Recognition of a helical surface on the regulatory protein ArsR

A histidine in a helix of ArsR from Fluviicola lies where three side chains of a 92-residue minibinder meet, offering them both a ring to lean on and nitrogens for hydrogen bonding. All structures and changes in binding described here come from computation on modelled complexes, and none is measured.

Target sequence: MGRSKQTQYTKEEKNGARIGRAIAASARVVILHEIHKYHIITNKHISERTSLSGAAVSQHIQILRESGFIESKYLGDDEGYRGYAFTKQGEIDFYNLQAIL

Starting binder: SEEEELTEILEKLAAYSKKGSPETLTFLIAFAIYNNPKKYKAMSEKEFKKLVRKFLKRFLKKNPKIAKKWSKKDNDKVVDEALEARKFILSQ

The two are predicted to dock like this:
């Protein structure tokens, strides 16, 4: 049995993947800086700021939460009304990144 | 050490990338652009590419284990992704 031919990605598919990775990296940078500026932000705030879909924003938020950079904050008594803020360690990490370049 | 702390920060931010991957380095460059957008907006694309390549050279010199596995294609990938990141961030 030969290996199935791996579908070669087209130039457009490779370019799209490259652009997607760049946007994903940049979106997380924007999110961290928005939290730095506003202290507590929502998915809607980020979606409007970046023009990314709510689903994409949620995925980036989840990555930042799982990394320990940010945590959920309740903005009122309503169930499901959430903002996001730096953890204590996340704020320290953010400042350390600003010193690199 | 500061280098170990920086590595941990980069791994957190890359989420699914190995230490020193093109994606991790693209993130660092995007972070720098956002911190000083006027500086990077004023650069020509040629000047910006040159700056990114200088950064990569310094990074690899300090990280020989990564440099052993690093190719010209990895350099080009970071440069291209950094250009897209610059475009995205400066449009914000």

That histidine is the target's His33, contacted at the outset by Phe31, Tyr34 and Asn35 of the binder's second helix. The binder's first helix reaches the target's Leu97 and Ile100, while its sixth runs past Arg18, Arg21 and Ser26. Each step mutates the reference, meaning the best design so far.

The first step, N36L, is a large predicted setback. The binder's Asn36 lies in a loop and has no lasting contact with the target, yet leucine there leaves no reliable model of the complex. The contacts do not explain this, although asparagine often supports turns that leucine suits less well.

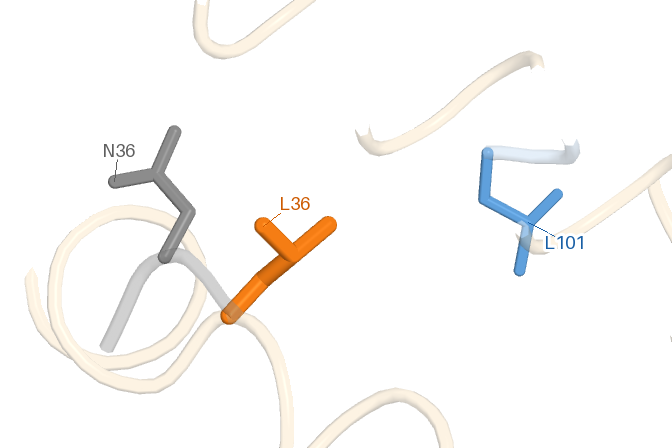
N36L overlaid on the earlier pose near target Leu101, with the old side chain gray, the new one orange and the target's residues blue. Only one of the repeated predictions is pictured each time, with dashes for its possible hydrogen bonds; only those that persist from model to model count as bonds in the text.

The T7I variant is predicted to bind far better and becomes the reference. Neither side chain at this first-helix position keeps hold of the target, but the neighbors rearrange. The binder's Lys12 trades a salt bridge with Asp93 for contact with Ile100, Leu13 leaves Phe69 and gains Ile100 and Leu101, and Leu6 releases Ile100. The benefit seems indirect, perhaps a better seating of the helix on the target's nonpolar end.

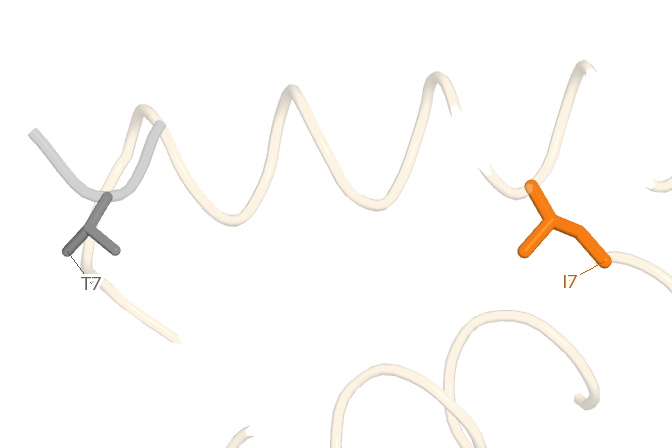
T7I, with the old binder overlaid on the new pose and no target residue near enough to draw.

Consider K77A/L90F, both in the sixth helix. Predicted affinity rises, and the pair joins T7I in the reference. The binder's Lys77 lay against the target's Arg21, positive charge beside positive charge, and alanine withdraws from it. Position 90 has no persistent contact before or after. The binder's Glu23 regains a salt bridge to Arg28 and Tyr34 a hydrogen bond to Arg49, while contacts with Ala22 and Ser26 lapse. Relief of repulsion is plausible, but neither mutation is tested alone.

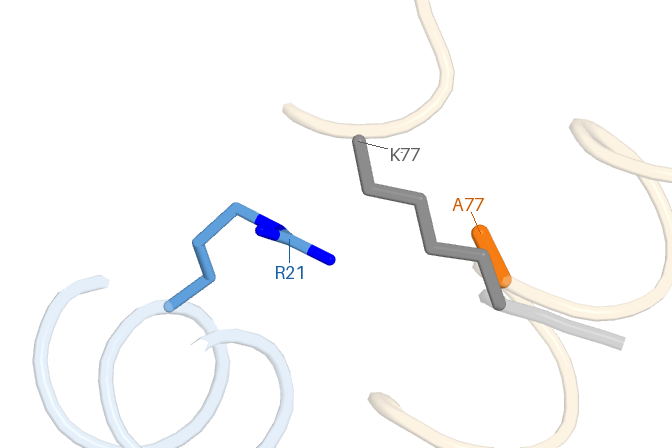
K77A beside target Arg21.

Following L28F, the binder is expected to bind much more weakly. Its second-helix Leu28 only grazes the target's Leu97, whereas phenylalanine rests against it. However, the binder's Tyr16 loses its packing against Asp93 and its hydrogen bond to Asn96. The added bulk may disturb a more valuable neighbor.

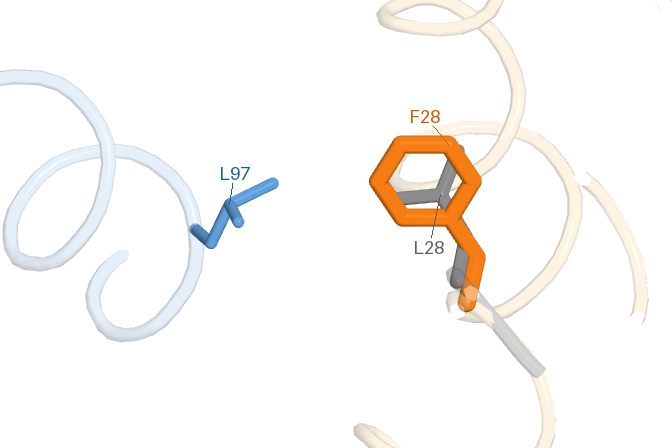
L28F beside target Leu97.

With D80P/E81D, binding is likely much looser. In the binder's sixth helix, Asp80 touches the target's Arg18, and Glu81 lies against Arg18 and forms a salt bridge with Arg21. Neither replacement maintains a contact. Aspartate keeps the charge but has less reach, and proline tends to distort helices, so either could be responsible.

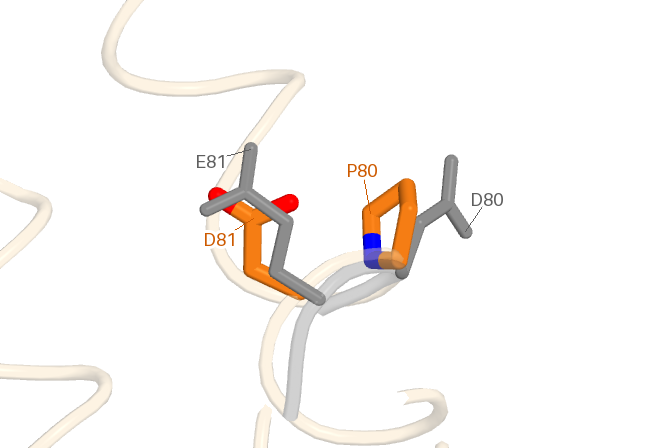
D80P/E81D, with the old binder overlaid on the new pose and no target residue near enough to draw.

For F31W, the prediction is a severe setback. The binder's Phe31 nestles among the target's Val29, His33, Phe94, Leu97, Gln98 and Leu101. Tryptophan keeps these partners, reaches Leu32 and hydrogen bonds to Gln98, but the binder's Tyr16 loses Asp93 and Lys12 loses Ile100. The larger ring seems to fit only at the expense of the first helix.

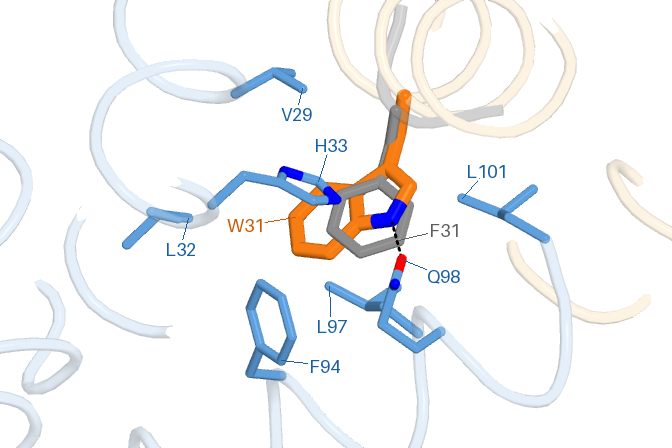
F31W among target Val29, Leu32, His33, Phe94, Leu97, Gln98 and Leu101.

The Y16H/F31H variant is predicted to bind far worse and yields no dependable complex. In the reference, the binder's Tyr16 hydrogen bonds to the target's Asp93 and Asn96 while lying on Leu97 and Ile100. Histidine is too short to copy that reach easily, and more polar than the Phe31 pocket probably prefers. The two effects cannot be separated.

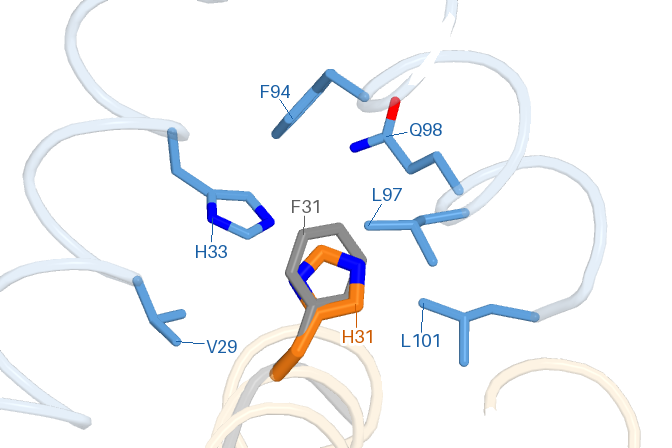
F31H overlaid on the earlier pose among target Val29, His33, Phe94, Leu97, Gln98 and Leu101.

Now take Y16Q. Computed affinity falls sharply, with no convincing bound arrangement. Glutamine can hydrogen bond, but lacks the broad ring that covers the target's Leu97 and Ile100. The site appears to need tyrosine's combination of nonpolar surface and polar tip.

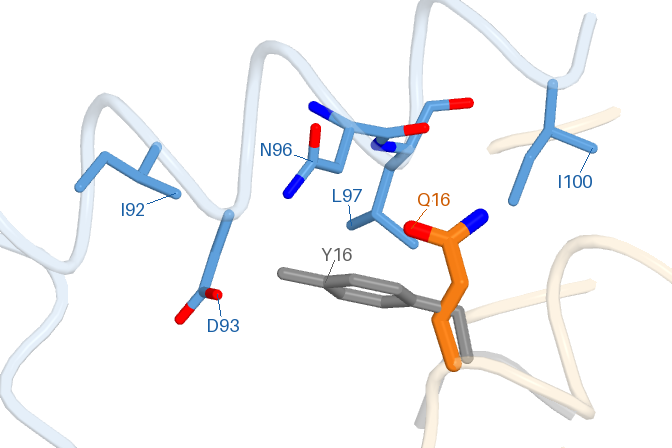
Y16Q overlaid on the earlier pose near target Asp93, Asn96, Leu97 and Ile100.

After E23W, modelled binding is much weaker and the binder cannot be placed with confidence. Its Glu23, in the second helix, forms a salt bridge with the target's Arg28. Tryptophan can stack on arginine but offers no countercharge, so the missing ion pair is a likely cause.

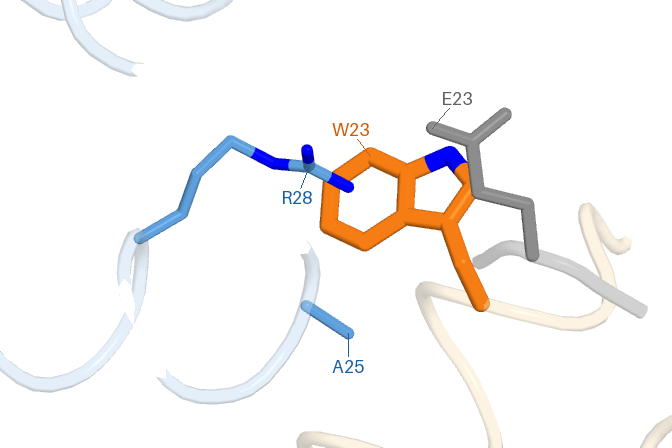
E23W overlaid on the earlier pose near target Ala25 and Arg28.

F31I/E81D is likely far looser than the reference, again without a trustworthy complex. Isoleucine keeps position 31 nonpolar but replaces the flat ring against the target's His33 and Phe94 with a short, branched group. Aspartate shortens the link to Arg21. Either change could account for the loss.

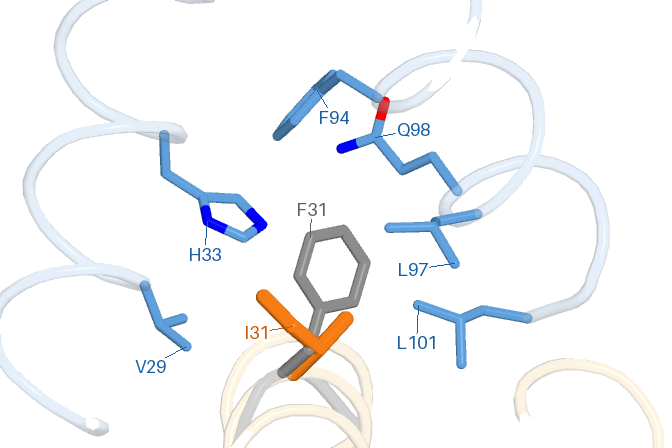
F31I overlaid on the earlier pose among target Val29, His33, Phe94, Leu97, Gln98 and Leu101.

N35L/E81S amounts to a major predicted setback, with no well-defined binding mode. The binder's Asn35 hydrogen bonds to the target's His33 and Gln98 and touches Leu101. Leucine is similar in size but cannot make side-chain hydrogen bonds, while serine removes the charge facing Arg21. Their separate costs are unknown.

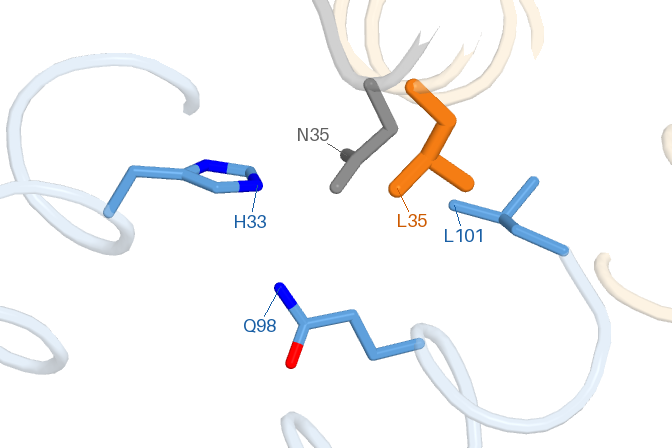
N35L overlaid on the earlier pose near target His33, Gln98 and Leu101.

The D80I/A85M variant is expected to bind far worse. Isoleucine gives up the binder's contact from position 80 to the target's Arg18. Ala85 takes part in a backbone hydrogen bond with Ser26, whereas methionine merely leans on that serine. Contacts from the binder's Glu81 and Glu84 also slip, suggesting that lost charge, added bulk or both unsettle the sixth helix.

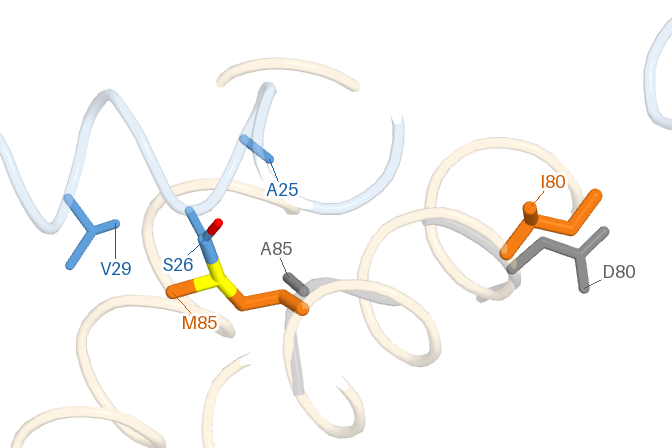
D80I/A85M near target Ala25, Ser26 and Val29, with the old binder overlaid on the new pose.

Consider E84M, which greatly lowers predicted affinity. The binder's Glu84 rests on the target's Ile19, and methionine extends this contact to Arg18 and Ala22. Yet Tyr16 and Lys12 of the binder again lose Asp93 and Ile100. Extra packing apparently cannot replace an acid near the target's arginines, though the distant losses have no evident explanation.

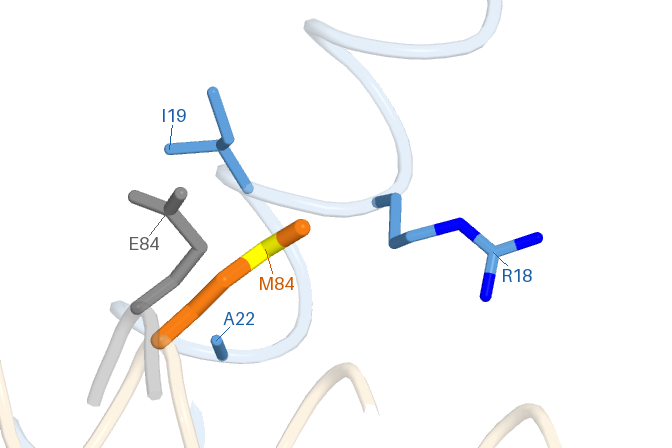
E84M beside target Arg18, Ile19 and Ala22.

Following F31L/A85I, predicted binding is much weaker, and no credible complex emerges. Leucine probably underfills the pocket between the target's Val29 and Leu97, while isoleucine may crowd the close approach to Ser26. Neither can be singled out.

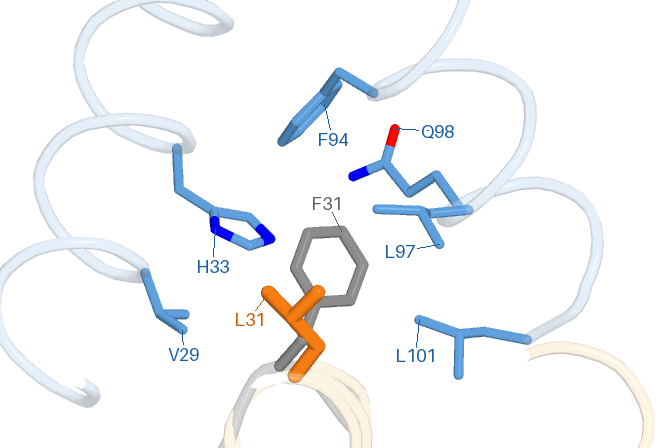
F31L overlaid on the earlier pose among target Val29, His33, Phe94, Leu97, Gln98 and Leu101.

E23A is likely to loosen binding greatly, leaving the binder's position unresolved. Alanine removes the carboxylate that pairs with the target's Arg28 without adding bulk. Since small and large neutral replacements both fare badly, the charge itself seems to matter.

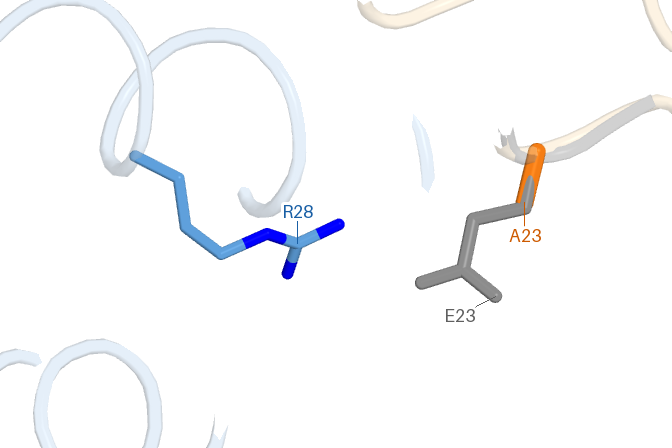
E23A overlaid on the earlier pose near target Arg28.

For E81Y/E84H, the model gives a large setback. Tyrosine lies against the target's Arg21 and hydrogen bonds to it, but the salt bridge is gone. Histidine only brushes Ile19 and its neighbors. The binder shifts, pulling its Leu13 off Leu97 and Leu101. Rings appear to be poor substitutes for this pair of acids.

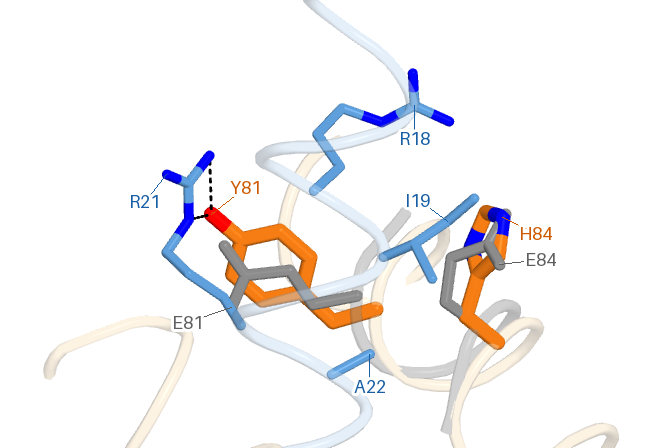
E81Y/E84H beside target Arg18, Ile19, Arg21 and Ala22.

The I9M/Q92T variant is predicted to bind far worse. Methionine preserves the first helix's contact with the target's Leu101. Threonine, at the binder's tail, keeps a hydrogen bond to Arg49 and adds one involving the backbone. Elsewhere, the binder's Tyr34 loses its bond to Arg49, and packing against Asp93 and Arg21 lapses. The local contacts alone do not explain the outcome.

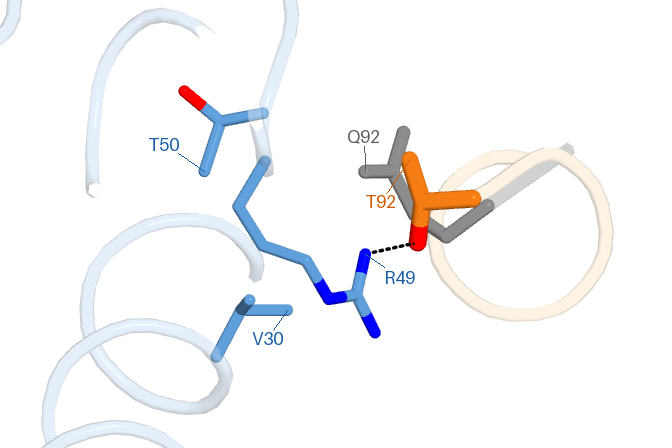
Q92T beside target Val30, Arg49 and Thr50.

Take Y16G, under which computed affinity drops steeply and no reliable complex forms. Glycine removes both the ring over the target's Leu97 and Ile100 and the hydroxyl near Asp93 and Asn96, and may also weaken the helix. As with glutamine and histidine, tyrosine's dual role probably goes unfilled.

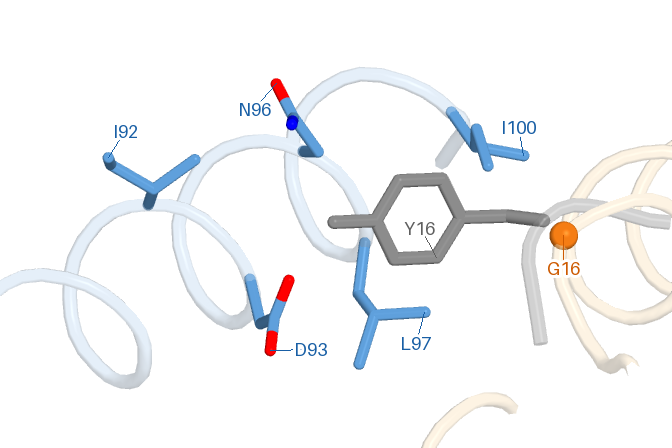
Y16G overlaid on the earlier pose near target Asp93, Asn96, Leu97 and Ile100.

The best design overall carries T7I/K77A/L90F. It is predicted to bind far better than the start, through a confidently modelled interface, although none of its new side chains steadily touches the target.

Final binder: SEEEELIEILEKLAAYSKKGSPETLTFLIAFAIYNNPKKYKAMSEKEFKKLVRKFLKRFLKKNPKIAKKWSKKDNDAVVDEALEARKFIFSQ

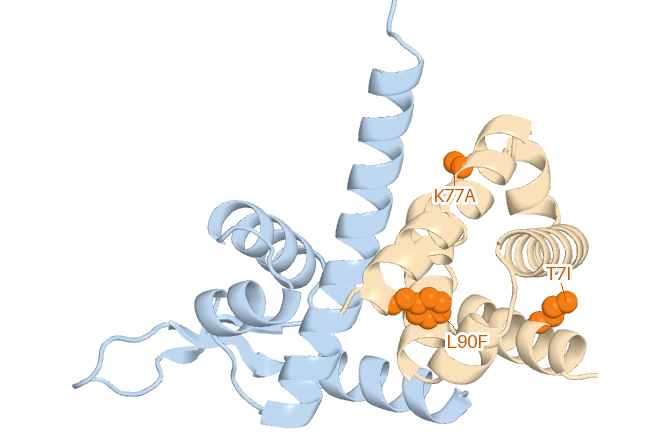
The final complex, with the target pale blue, the binder pale orange and the side chains that differ from the start as orange spheres.

Against this target, the predictions favor phenylalanine at binder position 31, in the pocket bounded by Val29, His33, Phe94 and Leu97, and tyrosine at 16, spanning Asp93, Asn96, Leu97 and Ile100. Aliphatic residues at 9 and 13 cover the target's nonpolar end, helped indirectly by isoleucine at 7. The target's Arg28 calls for an acid at binder position 23, and the Arg18 and Arg21 patch for acids at 80, 81 and 84. Evidence from paired mutations is less direct, but favors a polar amide at 35 facing His33 and Gln98, a small residue at 85 beside Ser26, and no positive charge at 77 opposite Arg21. The predictions discourage enlarging positions 28 and 31, replacing loop Asn36 with leucine, and trading charge pairs or hydrogen bonds for extra nonpolar contact.